Biochemist: The target is a bacterial YchJ-like middle NTF2-like domain-containing protein, possibly just one domain of it: MINNFKTAEELMKARYSAFENGNIEFIVETHHPETKGDMDIEETRKWALNSEWLGLEIVSTEAGTEDDLEGIVEFKAFYKENGQEVVHHEKSKFVKLNNEWLYYGWLPLQGTIVKDEKIGRNDPCTCGSGKKYKKCCGK

The starting design is a 77-residue minibinder: SYRELELRVYEHARRWLRELRRDLKAARTLDEKRAAFERMRERIEADAGPRAYEVLKQQPGQAGFQLRFLMREIAAQ

A model of the two together, with the target as the first chain:
């Protein structure tokens, strides 16, 4: 019933719709078992039900295609809470387990690459694009 | 740098929030809940530096949301 999504982005959009509809069971069931303890179900329920959901913007994706085992979706969710508009901005990791996409957890918006001396500007980018770091993730 | 601070906050945030929730569940009075927040602020600053609490509180994603959610829950009591 829950998970025949082909890509991480498709699952992300379905989870957003679950927030809009208060379908907390879907949100819980699509959270990866290794990281599910990072979610408080009652807090999530209150968030979904007490918010007026205004829209979703997919900012970018990295991998997460039908043939991938992991994917990253960066998004902004827009909602109103107590009359105040809020933007929830998250870079989220998704992982395929038993051929089902699951939400794994959130990542830093700036990425994990430190700019001191650990990665050279002319080195291949760690994202796997084949571009130089300075022209990709390090700009 | 600010980027390094954000990464340290990210490294610890899940643990901090888990510990805060545990302490809030154990607290019986509003004063005890406020003390739990103060202890967590001190732990965050000890772990990740003097600006770390404000960085976490202002984050637009899950970690920031969760901290702000818990703060609003206590304020509503």
């Amino acid at each position: 019933m829950i998970n025949n999504f082909k890509t991480a982005e498709e699952l992300m959009k379905a989870r957003y719709s679950a927030f809009e509809n208060g379908n907390i069971e879907f949100i819980v069931e699509t959270h990866h078992p290794e990281t599910k303890g990072d979610m408080d179900i009652e807090e999530t329920r209150k968030w979904a039900l007490n918010s007026e959901w205004l829209g979703l913007e997919i900012v970018s994706t990295e991998a997460g295609t039908e043939d991938d085992l992991e994917g990253i979706v960066e998004f902004k969710a827009f909602y109103k809470e107590n009359g105040q508009e809020v933007v929830h901005h998250e870079k989220s990791k998704f992982v395929k387990l038993n051929n089902e996409w699951l939400y794994y957890g959130w990542l830093p918006l700036q990425g994990t690459i430190v700019k001191d001396e650990k990665i050279g500007r002319n080195d291949p980018c760690t994202c796997g694009s084949g571009k130089k770091y300075k022209k990709c993730c390090g700009k | 740098s600010y980027r390094e601070l954000e990464l340290r906050v990210y490294e610890h945030a899940r643990r901090w929030l888990r510990e805060l929730r545990r302490d809030l569940k154990a607290a019986r009075t509003l004063d005890e809940k406020r003390a739990a927040f103060e202890r967590m602020r001190e732990r965050i600053e000890a772990d990740a530096g003097p600006r770390a609490y404000e960085v976490l509180k202002q984050q637009p994603g899950q970690a920031g949301f969760q901290l702000r959610f818990l703060m609003r829950e206590i304020a509503a009591q």

How does it sit on the target?

Structural biologist: All structures and outcomes here are computed predictions, unconfirmed by experiment. On binder helix 1, R3, L7 and Y10 lie along the target stretch from W106 to Q110. Binder R14 forms a salt bridge with target D38 and a hydrogen bond to the W106 backbone, while binder R21 pairs with target D40 and E43.

In a binder loop, P60 makes a backbone hydrogen bond with target strand residue H89. Helix 4 follows, setting Q62 and A63 against target W106, F65 against target W47, and F69 against target E43 and K46. Its R72 and E73 form salt bridges with target E81 and K46, respectively.

Biochemist: What does Q62->P do in the first round?

Structural biologist: Predicted binding is reduced. The glutamine begins helix 4 and rests against target H88, E90 and W106. Proline probably cannot reach across that surface, though the variant has no reliable placement to inspect. The starting design remains the parent sequence.

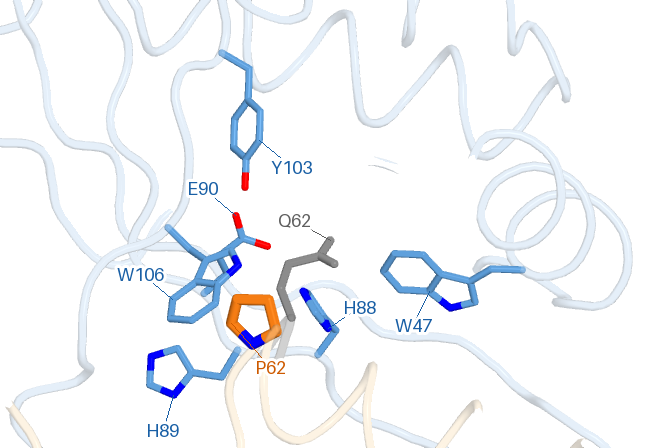
Q62->P near target H88, E90 and W106, with the old side chain gray, the new one orange and target residues blue. In every panel, a dashed line is a polar contact in that particular model; the text follows the consensus of the predictions, so the two can differ.

Biochemist: What about R14->V/F65->V?

Structural biologist: That design is expected to be a much weaker binder, and its position is uncertain. Valine cannot reproduce the bonds from R14 to target D38 and W106, and it offers target W47 less surface than F65 does. Either loss could be responsible.

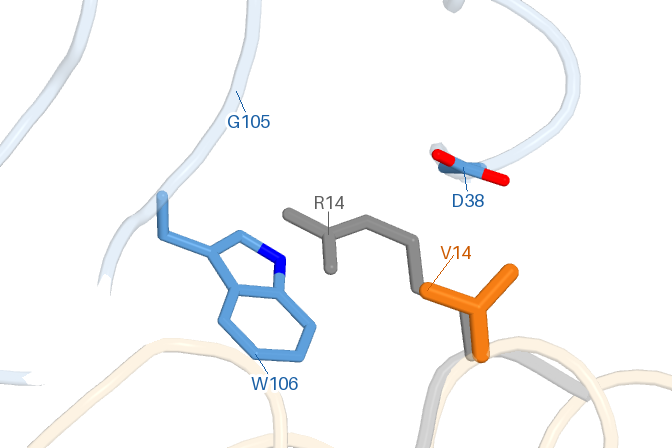
R14->V laid onto the parent's pose, beside target D38, G105 and W106.

Biochemist: And Y2->R, near the start of helix 1?

Structural biologist: Predicted binding is essentially unchanged. The tyrosine has no consistent contact and the arginine only grazes target I113, so this position seems to contribute little. The parent sequence stays as it is.

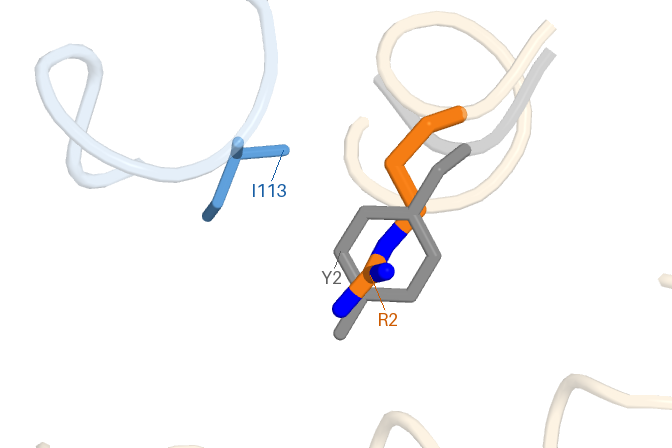
Y2->R shown with target I113.

Biochemist: How does Q62->I/F65->L fare?

Structural biologist: It is computed to be unfavorable, with no dependable pose. Isoleucine branches close to the backbone and may fit poorly by target H88 and W106, while leucine takes away the aromatic ring next to target W47. The two effects cannot be separated.

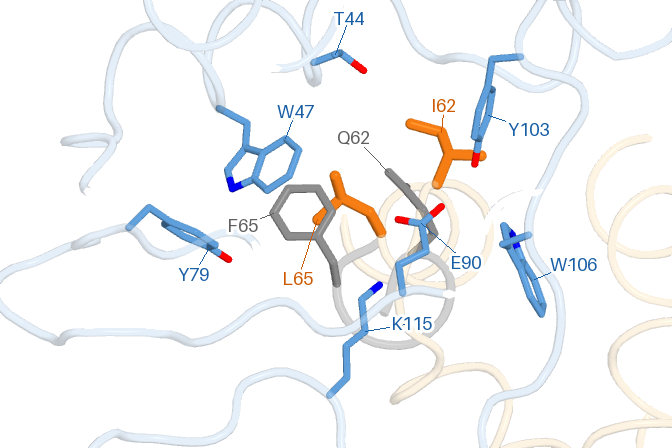
Q62->I/F65->L among target W47, Y79, E90 and W106.

Biochemist: What happens with Y2->R/Q62->M?

Structural biologist: Predicted binding is improved, and this becomes the parent sequence. The binder shifts, and M62 retains target H88 and W106 while trading E90 for W47. R2 has no lasting contact and makes little difference alone, so methionine is the likely cause. Its flexible, unbranched, nonpolar chain may settle among these rings better than proline or isoleucine can.

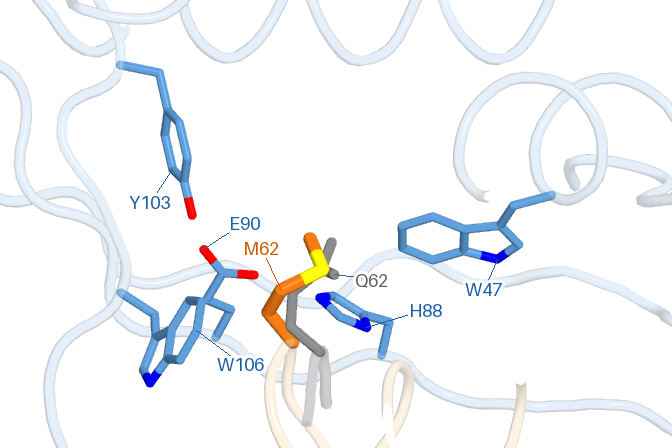
Q62->M with target W47, H88, E90 and W106.

Biochemist: On that parent, what does R21->M/F65->E do?

Structural biologist: It is predicted to impair binding severely, leaving the pose unresolved. Methionine cannot keep the salt bridge from binder R21 to target E43. Glutamate replaces the ring against target W47 with a negative charge, near an already acidic surface. Both changes plausibly hurt.

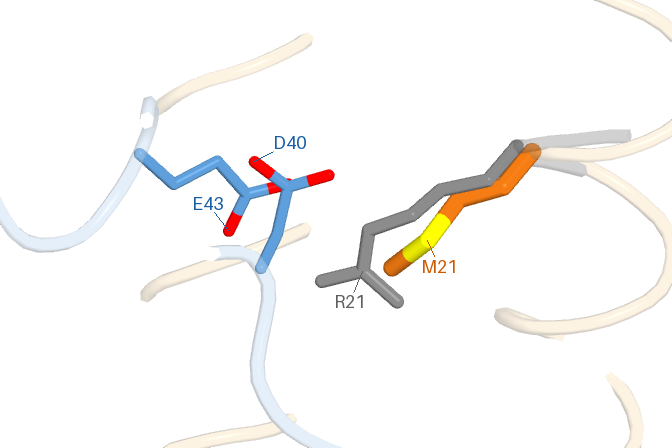
R21->M overlaid on the parent's pose, near target D40 and E43.

Biochemist: And L70->F, in helix 4?

Structural biologist: A weaker binder is expected. The leucine only brushes target E43, whereas phenylalanine presses against it, and binder R21 gains packing with target D40 and E43. These added contacts don't explain the decline. L70 stays.

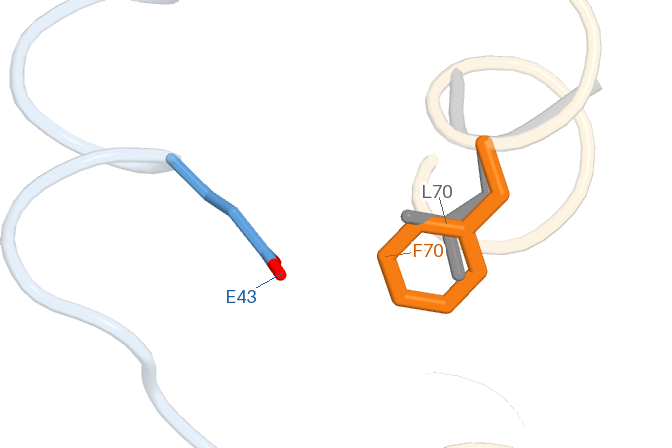
L70->F beside target E43, with the old binder laid onto the new pose.

Biochemist: What comes of F65->H?

Structural biologist: This mutation is computed to be favorable and joins the parent sequence. Histidine still lies against target W47, the pose adjusts, and binder R21 gains packing with target E43. A smaller, more polar ring may suit a site where aromatic and acidic residues meet, although the shift itself could also contribute.

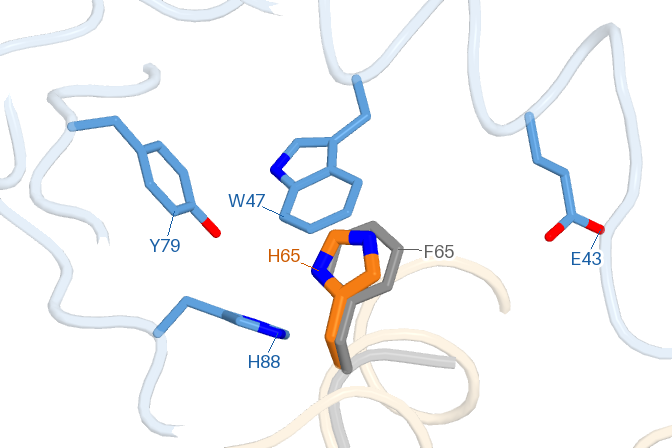
F65->H among target E43, W47, Y79 and H88.

Biochemist: How about R72->E, further along that helix?

Structural biologist: Predicted binding is sharply reduced. R72 forms a salt bridge with target E81, so the swap would bring two negative charges together. Repulsion is a reasonable inference, but the variant cannot be placed with confidence.

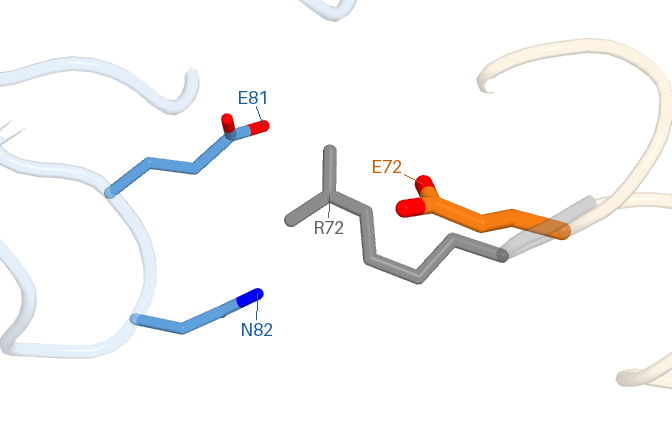
R72->E next to target E81 and N82.

Biochemist: What does the round with R3->E/E73->R show?

Structural biologist: The pair is computed to be strongly unfavorable, and no clear arrangement emerges. In this parent R3 has no steady partner, while E73 pairs with target K46. That makes an arginine facing the lysine the more obvious suspect, though neither mutation is seen alone.

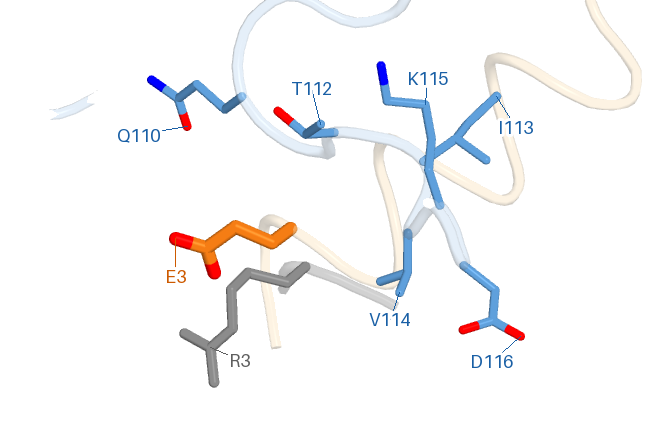
R3->E alongside target Q110, I113, K115 and D116.

Biochemist: And R14->E by itself?

Structural biologist: It is predicted to impair binding greatly. The arginine lies against target D38 and W106, pairing with the charge of the first and donating a hydrogen bond to the backbone of the second. Glutamate can make neither bond and would probably repel D38. Where the variant sits is unclear.

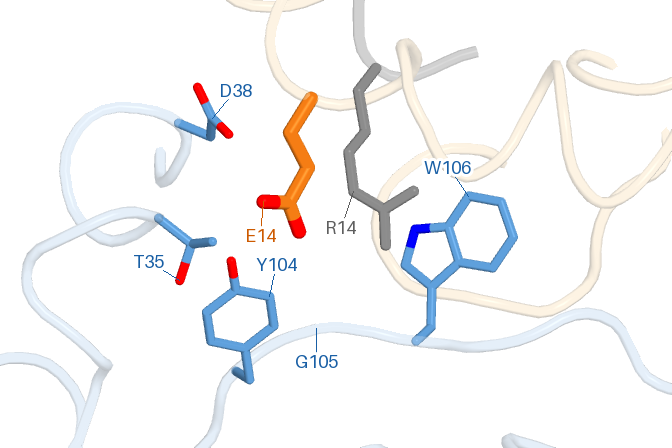
R14->E near target D38, G105 and W106.

Biochemist: What is the result for Y10->H/H65->R?

Structural biologist: It is expected to be a far weaker binder, without a trustworthy pose. Binder Y10 covers target W106, L107 and P108, and H65 meets target W47. A smaller ring at 10 and a long, charged chain at 65 might each disturb that packing, so the blame stays undivided.

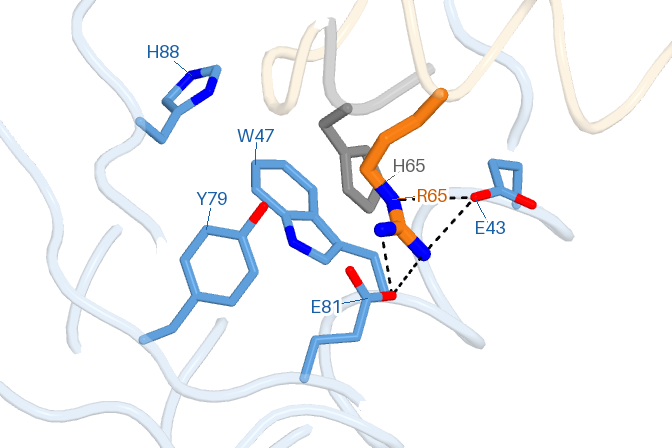
H65->R with target E43, W47, Y79 and H88.

Biochemist: How does R21->K turn out?

Structural biologist: Predicted binding is greatly reduced, even though lysine forms salt bridges with both target D40 and E43. The binder moves: its Q66 loses a hydrogen bond to the target D38 backbone, and its P60 backbone gains one to target H88. Arginine's broad, flat tip may support a better orientation, but the contacts hardly account for so large a drop.

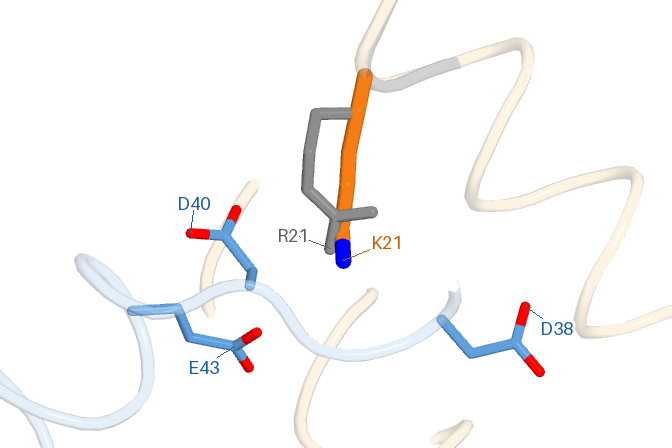
R21->K near target D38, D40 and E43, with the old binder superimposed on the new pose.

Biochemist: What about A63->P?

Structural biologist: It is predicted to improve binding and is carried into the parent sequence. Proline keeps the contact with target W106, and neighboring binder M62 adds one with target E90. The first turn of a helix accommodates proline well, so it may steady the start of helix 4 in a useful shape.

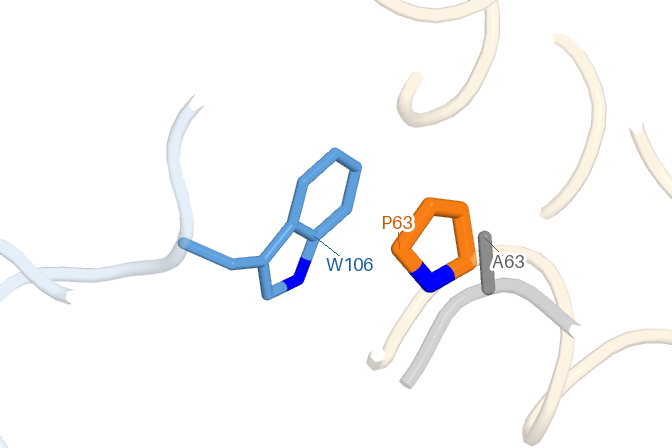
A63->P beside target W106.

Biochemist: And R14->P/F69->M?

Structural biologist: Together they are computed to be highly unfavorable. P14 touches target D38 but loses the salt bridge and all contact with W106, and a mid-helix proline may distort helix 1. M69 keeps target E43 and exchanges K46 for W47. New contacts from binder E6, R18 and H65 to target Q110, D38 and H88, respectively, don't compensate. R14->E suggests position 14 matters here, but M69's share is unknown.

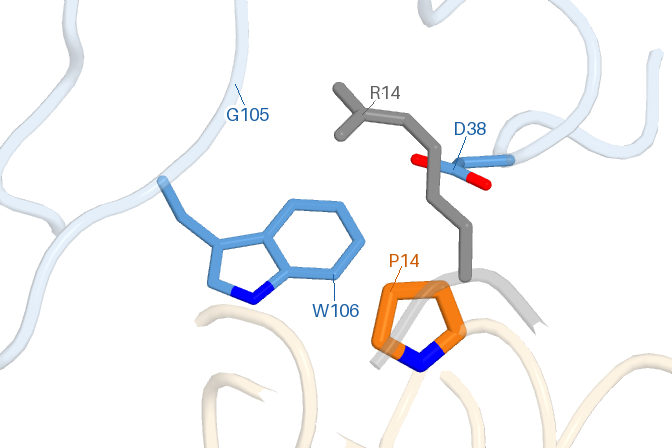
R14->P with target D38, G105 and W106.

Biochemist: What does P60->Y do in the loop?

Structural biologist: A much weaker binder is expected, with no settled placement. P60 nestles against target H89 and L109 and hydrogen bonds to H89, backbone to backbone. Its ring probably holds the loop in shape for that pairing, which a bulkier, less constrained tyrosine may not do.

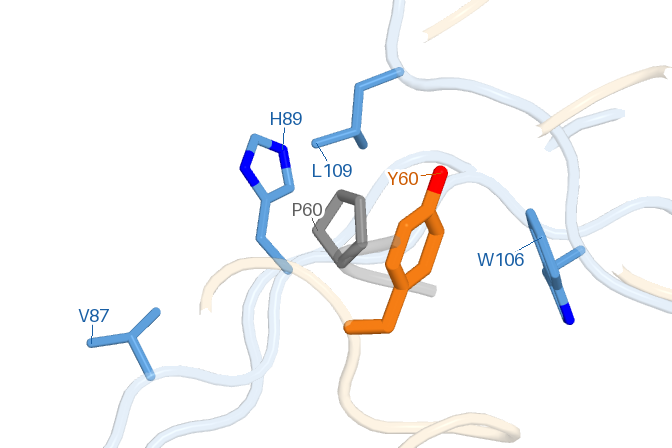
P60->Y among target V87, H89, W106 and L109.

Biochemist: How about G61->W/P63->A?

Structural biologist: Predicted binding is heavily reduced, and the pose is in doubt. Binder G61 also makes a backbone hydrogen bond with target H89, a close approach that may leave no room for tryptophan. Returning to A63 undoes an earlier gain as well, so the whole loss cannot be assigned to position 61.

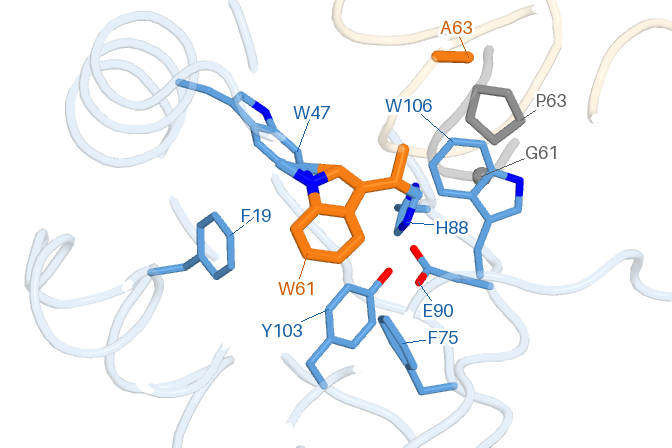
G61->W/P63->A near target W47, H88, E90 and W106.

Biochemist: And Y10->A?

Structural biologist: That is predicted to impair binding substantially. Alanine keeps target P108 but no longer reaches W106 or L107. The binder shifts and its L7 comes off P108, losses that a new salt bridge from binder R18 to target D38 doesn't offset. The large ring appears to seat helix 1 on this stretch.

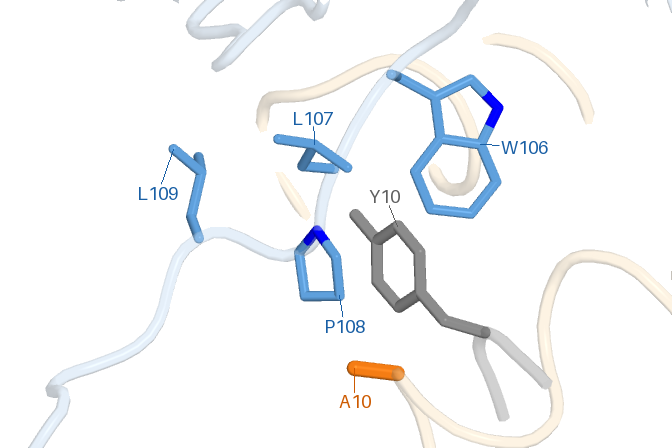
Y10->A beside target W106, L107, P108 and L109.

Biochemist: Which design comes out best overall?

Structural biologist: The one carrying Y2->R/Q62->M/A63->P/F65->H. It is expected to be a much stronger binder than the starting design, and its interface is predicted with confidence.

Its sequence is: SRRELELRVYEHARRWLRELRRDLKAARTLDEKRAAFERMRERIEADAGPRAYEVLKQQPGMPGHQLRFLMREIAAQ

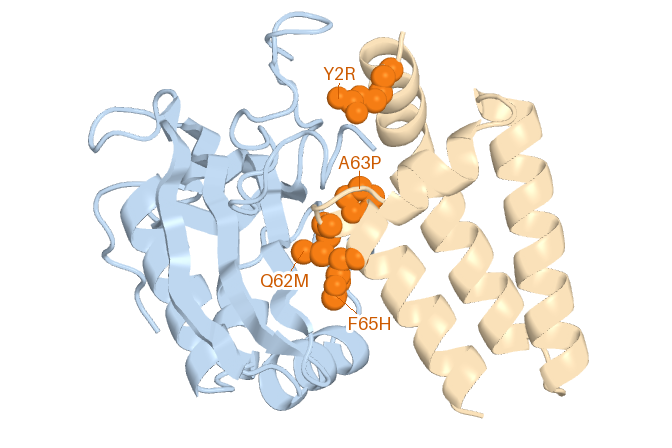
The final complex, with the target pale blue, the binder pale orange and the side chains that differ from the start as orange spheres.

Biochemist: So what does this target want from a binder?

Structural biologist: The predictions favor surrounding target W106, here with binder Y10, A13, R14, M62 and P63. That means a large aromatic ring at 10, a flexible nonpolar chain at 62 and proline at 63. Nearby, binder L7 covers target P108, and histidine is the preferred ring at 65, against target W47. Binder P60 and G61 are best kept for their backbone pairing with target H89.

Around that core, they favor complementary charges: binder arginines at 14, 21 and 72 for target D38, E43 and E81, and probably glutamate at 73 for target K46. They argue against reversing those charges, shrinking Y10, putting bulky rings in the loop or placing proline at 62. Even lysine at 21 or phenylalanine at 70 reduces predicted binding, so keeping a charge or adding a contact is not enough by itself.